# Mutations in an antibody Fv designed against a transcription elongation factor

The target was a transcription elongation factor from Roseobacteraceae, possibly a single domain of it. The site was a largely helical surface that mixed acidic and basic side chains with exposed nonpolar ones. Every structure and binding outcome described here came from computation, not from measurement.

Target sequence: MDKSVLKTRLLELTRADYEAAREKYETLVAEARVTGDEPLDHDQQSRAESNGELAAAWDEAMHDDEARLRRLNEIDFGAKDEVTAGAAVELDGRMLVVCVATPEFDLDGRKVMGISPAAPIFRAMRGLGAGDSFEFNDTRHEITAVY

Starting heavy and light variable domains: VH: EVKLEESGGGLVQPGGSMKLSCAASGFGANLSDVDWVRQSPEKGLEWVAEIIVKPDKTAIHYAESVKGRFTVSRDDSKSSVYLQMNSLRAEDTGIYYCSGFLGSYWGQGTLVTVSA VL: QVVLTQSPGIMSASPGEKVTITCSASSSVSFFYWFQQKPGTSPKLWIYSASNLESGVPARFRGSGSGTSYSLTISRMEAEDAATYYCQQILYRPYTFGGGTKLEIK

Folding the sequences together gives this model.
């Protein structure tokens, strides 16, 4: 696994989430501005309230995505021998990367997923290395490699 | 620990053309986002353009003052972003910076002077 | 476009003095950055998302604000803090900057 390519892919995916959230926010705020100077009828008021709640949710998502981008950038993705930030952990035929939470994605024929240090599964395997086992959700897992 | 370096600035006549380069080096040098920002005494800091790489597409946006005259491109094999500037005007004079990763990385800047 | 108005344009502060620089936006924005620039150098990201310090920024700096009103505060001025500070909003294109506040040490 080339971890420079891995980092780049994680940043691209997370930047796309950030941009999508920003676009959603911009759209909802623009709709609110179109009706801002006129009295609202019932349908317009209901839409404005729903758009306000949706805009707040996308604003939060946008800020969360920026925080994830900056954490990704600060993490040392150099080679690791134990499960710690920046490690890529081979487990159950897939790879967990200790960085930020992401959906599962494909990279070079592998299933990859980002996990944060706050994730319960990270707490269960923190500090372990290749060949070590741990229990999580009543299932025993073996770490086959750490990079 | 990405480092950015601009190049290609200099003196050019109004109506002329110039191409700026932004070369990135270091771990993760193929940045998913790069912005061009210029600085002049008259206008201060002014955002010029952005290029954003997403898994499914690349998005490019320009400030209205340069739209139609400037073109951004990138070459991932060289970890570089370019700003092609055409139909240059005196008001385009300034120090041009490339900035990446939501403002975390900046080059030293390259001076563009548009003068008869 | 969103206009950012910084205040003051120039100020001086003695070592140890509390400094506050403000930036107001012509419309509500939710993404707000601060940059530090010293003569002959490029801008440096200092504060992102209004209140988060960039890596390496001293803890004496603080960002705060929301909507249309934002501020950068230095709890105790030090000589190395003398610089020009710029605010920027990055929510709406074009991503506008404030005019800058030049902070000098007495």
């Amino acid at each position: 696994m080339d971890k420079s390519v891995l980092k780049t892919r994680l940043l691209e995916l997370t930047r796309a989430d950030y941009e999508a959230a920003r676009e959603k926010y911009e759209t909802l705020v623009a709709e609110a501005r179109v009706t801002g100077d006129e009295p609202l009828d019932h349908d317009q008021q209901s839409r404005a309230e729903s758009n306000g709640e949706l805009a707040a949710a996308w604003d939060e998502a946008m800020h969360d995505d920026e925080a994830r981008l900056r954490r990704l950038n600060e993490i040392d993705f150099g080679a690791k021998d134990e499960v710690t930030a920046g490690a890529a952990v081979e487990l159950d035929g897939r790879m967990l990367v200790v960085c930020v939470a992401t959906p599962e994605f494909d990279l070079d024929g592998r299933k990859v997923m980002g996990i944060s240090p706050a994730a319960p599964i990270f707490r269960a395997m923190r500090g372990l290395g290749a060949g070590d086992s741990f229990e999580f959700n009543d299932t025993r897992h073996e770490i086959t490699a750490v990079y | 620990e990405v480092k950015l370096e601009e190049s290609g600035g200099g003196l050019v006549q109004p109506g002329g053309s110039m191409k700026l380069s932004c070369a990135a080096s270091g771990f993760g040098a193929n940045l998913s986002d790069v912005d061009w920002v210029r600085q002049s005494p008259e206008k201060g800091l002014e955002w010029v353009a952005e290029i954003i790489v997403k898994p499914d597409k690349t998005a490019i946006h320009y400030a209205e003052s340069v739209k139609g005259r400037f073109t951004v491109s990138r070459d991932d094999s060289k970890s570089s972003v370019y700003l092609q500037m055409n139909s240059l005007r005196a008001e385009d004079t300034g120090i041009y910076y490339c900035s990446g990763f939501l403002g975390s990385y900046w080059g030293q800047g390259t001076l563009v002077t548009v003068s008869a | 476009q969103v206009v950012l108005t910084q205040s003051p344009g120039i100020m001086s502060a003695s070592p140890g003095e509390k400094v506050t620089i403000t930036c107001s936006a012509s419309s509500s924005v939710s993404f707000f950055y601060w940059f530090q620039q010293k003569p002959g150098t490029s801008p440096k990201l200092w504060i992102y998302s209004a209140s988060n310090l960039e890596s390496g920024v001293p803890a004496r700096f603080r960002g705060s604000g929301s909507g249309t009103s934002y501020s950068l505060t230095i709890s105790r001025m030090e000589a190395e803090d003398a610089a020009t500070y710029y605010c920027q909003q990055i929510l709406y294109r074009p991503y506008t900057f404030g005019g800058g506040t030049k902070l000098e040490i007495k």

Residues were numbered sequentially along each chain, not by an antibody numbering scheme. In the starting model, the heavy chain contacted the target's N-terminal stretch and the region from Leu69 to Phe77, while the light chain lay mainly against target Tyr18 to Glu26 and Asp59 to Arg70. Each variant was built on and compared with the incumbent, the best design up to that point.

## Heavy K54N/light Y48Q

Heavy Lys54, in CDR-H2, lay against target Glu19 and formed a salt bridge with Glu23. Light Tyr48, a framework residue, rested on target Arg70. The double variant was predicted to bind far worse and was discarded. It could not be placed reliably on the target, and the loss could not be assigned to either mutation.

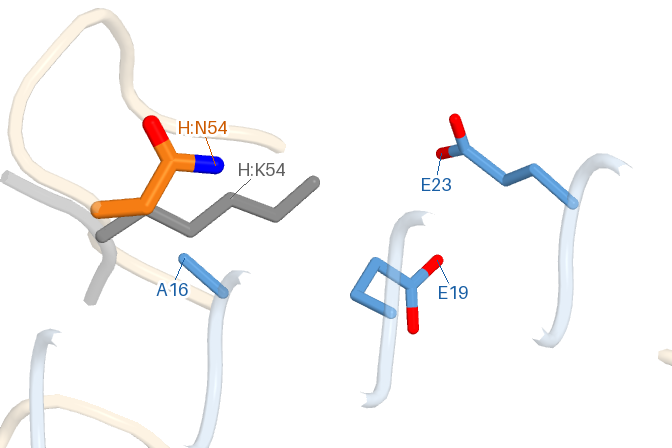
Heavy K54N near target Ala16, Glu19 and Glu23, with the old side chain in gray, the new one in orange and target residues in blue. The close-ups each come from a single predicted structure, whose polar contacts are dashed; a bond that most other predictions lack is treated as absent in the text.

## Heavy L102M

Heavy Leu102, in CDR-H3, touched target Tyr18 and hydrogen-bonded to Arg70 through its backbone. Methionine left predicted affinity about the same and was not kept. It preserved both interactions and also reached target Glu66, although heavy Phe27 lost contact with target Lys7 and the heavy Lys54 salt bridge disappeared. The backbone bond probably tolerated either nonpolar side chain.

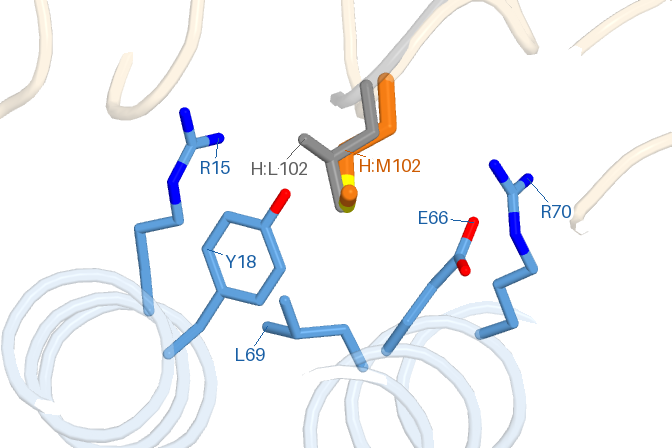
Heavy L102M with target Arg15, Tyr18, Glu66, Leu69 and Arg70.

## Heavy D33W/light Y33R

Heavy Asp33, in CDR-H1, formed a salt bridge with target Arg15, and light Tyr33, in CDR-L1, hydrogen-bonded to target Glu66 and Arg70. Together, the mutations were expected to reduce affinity sharply, and both were dropped. No dependable binding geometry emerged. Replacing the acid with a bulky ring, putting a positive charge near target Arg70, or both could have been responsible.

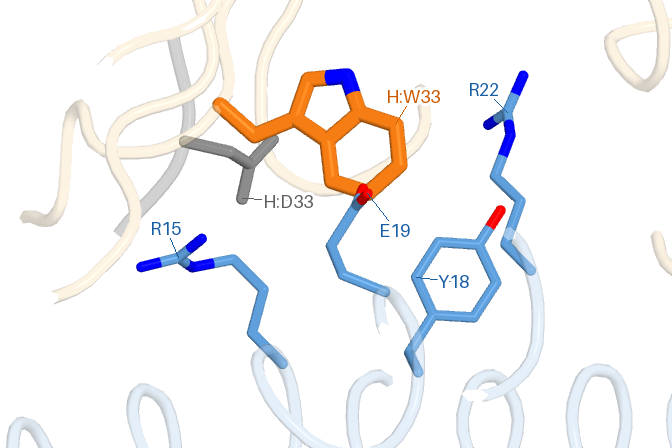
Heavy D33W with target Arg15, Tyr18, Glu19 and Arg22.

## Heavy S32G

Heavy Ser32, in CDR-H1, sat against target Glu12. With glycine there, the Fv was predicted to bind much worse, so serine stayed. The model gave no trustworthy complex, and the modest original contact hardly explained so large an effect. Glycine may have made the loop too flexible to hold neighbouring heavy Asp33 in place.

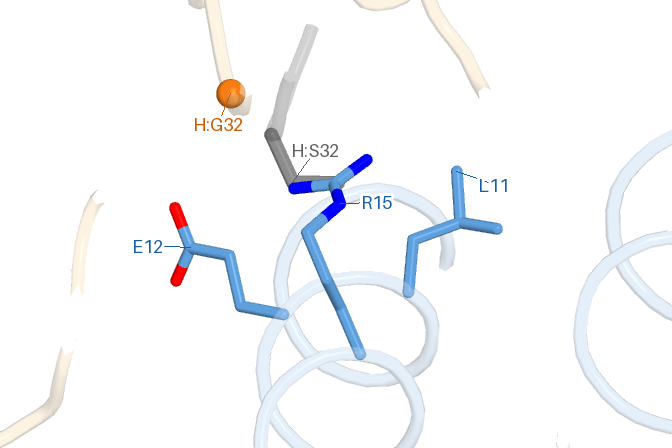
Heavy S32G with target Leu11, Glu12 and Arg15.

## Heavy Y105L

Heavy Tyr105, in CDR-H3, lay against target Asn73 and hydrogen-bonded to it. The leucine variant was predicted to bind about as well and was set aside. Leucine made no consistent target contact, and heavy Phe101 lost its contacts with target Leu69 and Arg70, suggesting that these interactions contributed little.

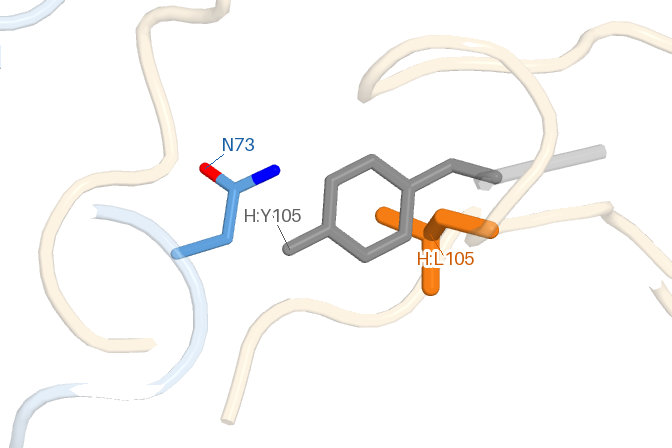
Heavy Y105L beside target Asn73.

## Light Y48Q/Y92D

Light Tyr48 contacted target Arg70, and light Tyr92, in CDR-L3, contacted target Glu26. A large reduction in affinity was expected for this pair, which was rejected. Its position on the target was uncertain. Y48Q, shared with the first variant, came under suspicion but was never tested alone, and aspartate at light 92 might also have repelled target Glu26.

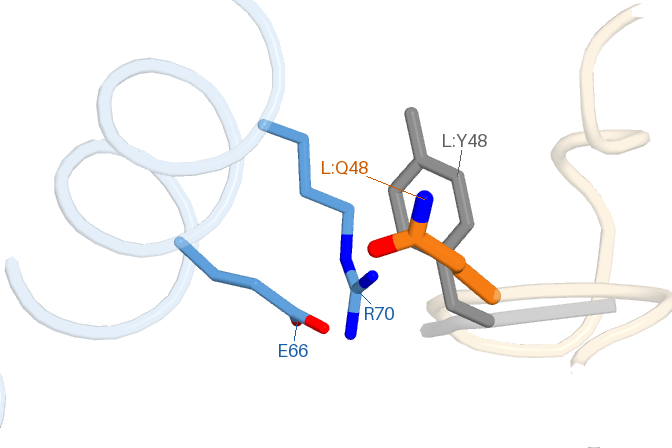
Light Y48Q, with the variant laid onto the earlier design's pose, near target Glu66 and Arg70.

## Heavy V53K

Heavy Val53, in CDR-H2, only grazed target Glu12. The lysine variant was predicted to bind better and became the incumbent. Heavy Lys53 lay along target Glu12 and formed a salt bridge with it, while the bridge between heavy Lys54 and target Glu23 was lost. The longer, positively charged side chain probably exploited an acid that valine could not pair with.

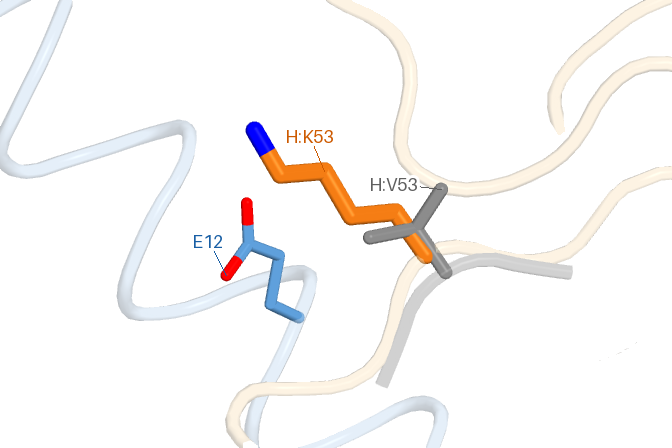
Heavy V53K beside target Glu12.

## Light F31R

Light Phe31, in CDR-L1, contacted target Tyr18, Met62, His63 and Glu66. Arginine was expected to enhance affinity and was carried forward alongside heavy V53K. It retained the contacts with target Met62 and His63, formed a salt bridge with Asp59 and hydrogen-bonded to that residue's backbone. A few neighbouring contacts were lost, but a positive charge on a long aliphatic stem appeared to suit this acid-flanked patch better than a ring.

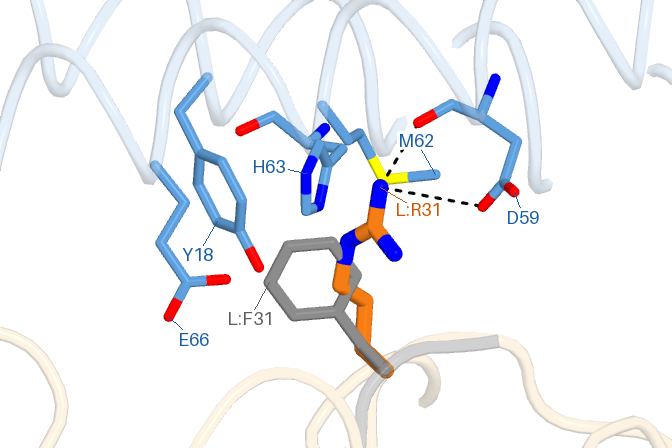
Light F31R with target Tyr18, Asp59, Met62, His63 and Glu66.

## Heavy P55S/light Y95F

Heavy Pro55, in CDR-H2, touched target Leu13, and light Tyr95, in CDR-L3, by now only brushed target Arg22. Predicted binding was essentially unchanged, and neither mutation was adopted. Heavy Ser55 had no persistent target contact, whereas light Phe95 settled against target Arg22. The effects may have been small or may have cancelled.

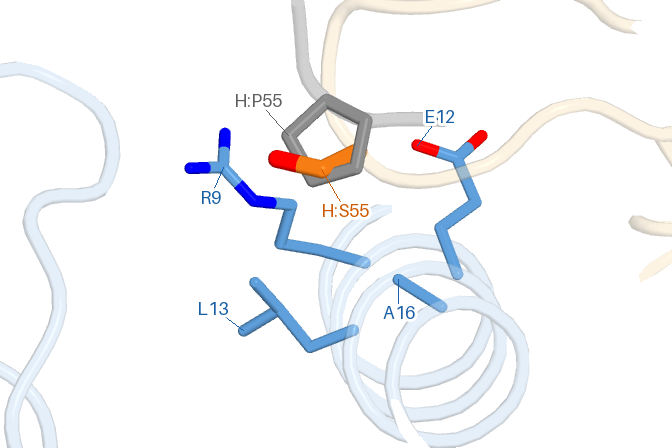
Heavy P55S with target Arg9, Glu12, Leu13 and Ala16.

## Heavy F101E/light R31Y

Heavy Phe101, in CDR-H3, contacted target Leu11, Leu69, Arg70 and Asn73, while light Arg31 paired with target Asp59 and touched Met62 and His63. This variant was predicted to bind far worse and was abandoned. Heavy Glu101 kept only the Asn73 contact. Light Tyr31 restored the contacts of the original phenylalanine and hydrogen-bonded to target Glu66, but offered no salt bridge. Either change could have contributed.

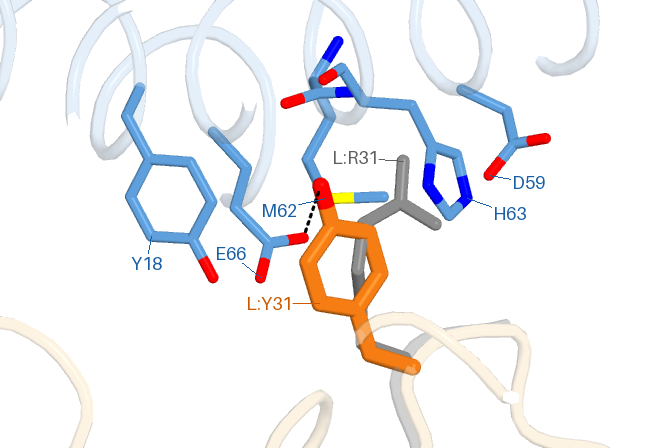
Light R31Y with target Tyr18, Asp59, Met62, His63 and Glu66.

## Heavy F101D

Heavy Phe101, with its contacts to target Leu11, Leu69, Arg70 and Asn73, was next replaced by aspartate alone. No clear change in affinity was expected, and the incumbent stood. Aspartate gave up the nonpolar contacts but hydrogen-bonded to target Asn73. Elsewhere, heavy Glu50 gained a salt bridge with target Arg15, and heavy Leu102 traded target Glu66 for Tyr18. These adjustments may have offset the loss of the ring.

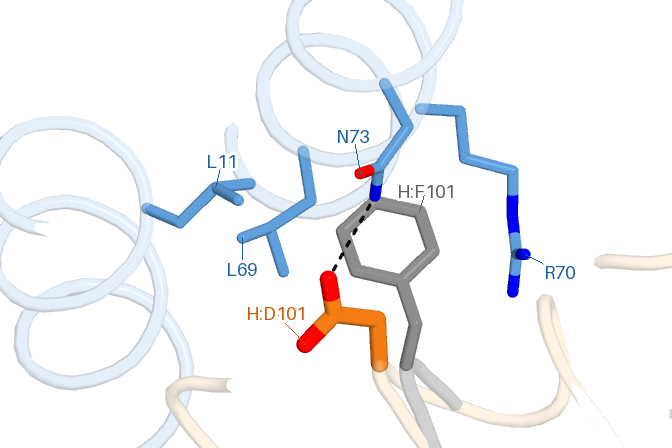
Heavy F101D with target Leu11, Leu69, Arg70 and Asn73.

## Light R31Y

Light Arg31, the partner of target Asp59, was changed to tyrosine on its own. The variant was predicted to bind worse, and arginine was retained. Tyrosine again contacted target Tyr18, Met62 and His63 and hydrogen-bonded to Glu66. Both aromatic residues had now trailed arginine, suggesting that charge pairing mattered more here than broad contact. The decline was smaller than with heavy F101E included, so glutamate probably added a penalty in that combination, although the contacts did not explain why aspartate had been tolerated.

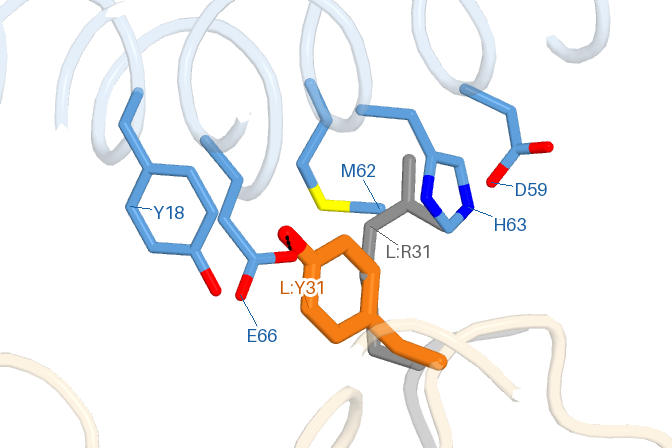
Light R31Y as a single mutation, with target Tyr18, Asp59, Met62, His63 and Glu66.

## Light R93K

Light Arg93, in CDR-L3, formed a salt bridge with target Glu19 but also sat near the like-charged Arg22. Lysine was expected neither to enhance nor to reduce affinity appreciably, and it was not kept. It lost the bridge while remaining close to target Arg22, and the bridge from heavy Lys53 to target Glu12 also disappeared. The contacts did not account for this tolerance.

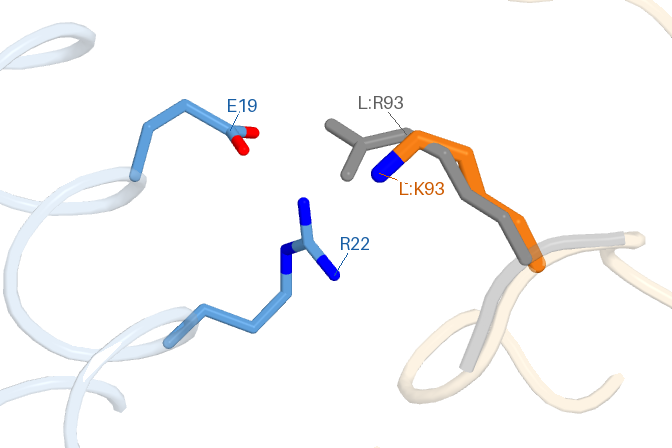
Light R93K with target Glu19 and Arg22.

## Heavy K54S/F101I

Heavy Lys54 now contacted only target Glu19, and heavy Phe101 still touched target Leu11, Leu69, Arg70 and Asn73. The double variant was predicted to bind better and replaced the incumbent. Heavy Ser54 lightly touched target Glu12 and Ala16, and heavy Ile101 contacted Leu69 and Asn73. In addition, heavy Ser32 reached target Arg15, heavy Glu50 formed a salt bridge with that arginine, and heavy Leu102 regained target Tyr18. Smaller side chains may have let the heavy chain seat more closely, but neither mutation could be credited individually.

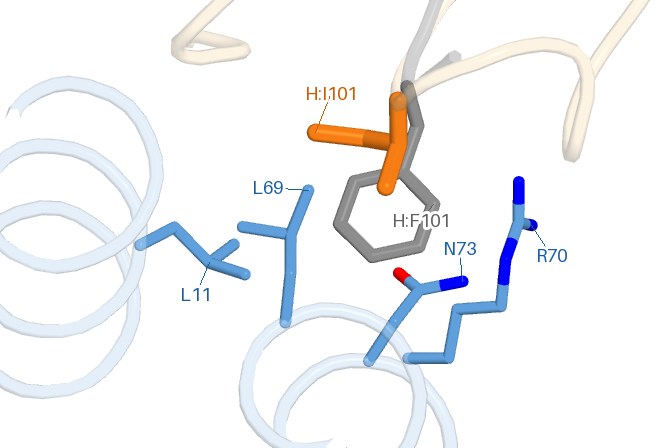
Heavy F101I with target Leu11, Leu69, Arg70 and Asn73.

## Heavy D33Q/light Y95E

Heavy Asp33 formed a salt bridge with target Arg15, whereas light Tyr95 made marginal contact with target Arg22. These mutations were expected to reduce affinity and were not adopted. Light Glu95 gained a salt bridge with target Arg22, but heavy Gln33 offered Arg15 a neutral hydrogen bond, and heavy Ser32 and Glu50 lost their hold on that residue. Weakened pairing around target Arg15 plausibly outweighed the gains, although the mutations were not separated.

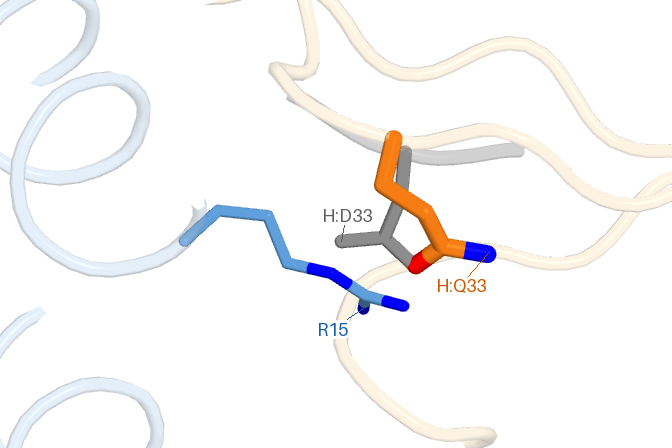
Heavy D33Q beside target Arg15.

## Final design and interface requirements

The best design carried heavy V53K/K54S/F101I and light F31R. It was predicted to bind far better than the starting Fv, with a confidently modelled interface.

Final sequences: VH: EVKLEESGGGLVQPGGSMKLSCAASGFGANLSDVDWVRQSPEKGLEWVAEIIKSPDKTAIHYAESVKGRFTVSRDDSKSSVYLQMNSLRAEDTGIYYCSGILGSYWGQGTLVTVSA VL: QVVLTQSPGIMSASPGEKVTITCSASSSVSRFYWFQQKPGTSPKLWIYSASNLESGVPARFRGSGSGTSYSLTISRMEAEDAATYYCQQILYRPYTFGGGTKLEIK

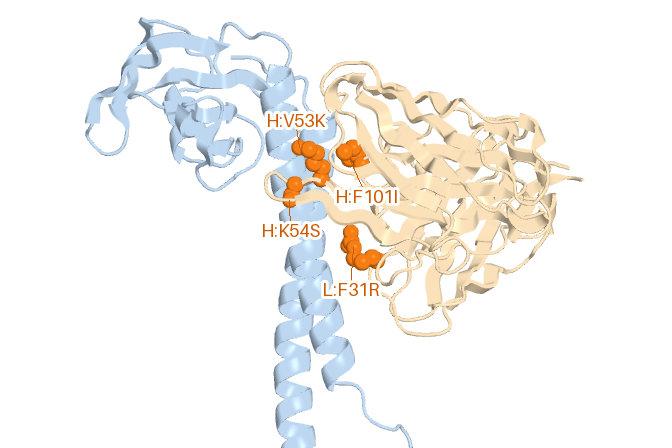
The final complex, with the target in pale blue, the binder in pale orange and side chains that differ from the start as orange spheres.

The predictions most clearly favored long, basic side chains facing the target's acids: lysine at heavy 53 for Glu12, and arginine at light 31 over Met62 and His63. That arginine paired with target Asp59 when introduced and with Glu66 in the final model. Target Arg15 appeared to want acidic partners, supplied by heavy Asp33 and Glu50, with serine alongside at heavy 32.

Around target Tyr18, Leu69 and Arg70, the favored design used aliphatic residues at heavy 101 and 102, with a backbone hydrogen bond from the latter to Arg70. No ring seemed necessary at heavy 101 or 105, and heavy 54 could be small, at least alongside heavy Ile101.

The predictions argued against glycine at heavy 32 and aromatic residues at light 31. Less certainly, because the evidence came only from paired mutations, they disfavored glutamate at heavy 101, removing the charge at heavy 33, and replacing the tyrosines at light 33, 48 and 92 that met target Glu66, Arg70 and Glu26.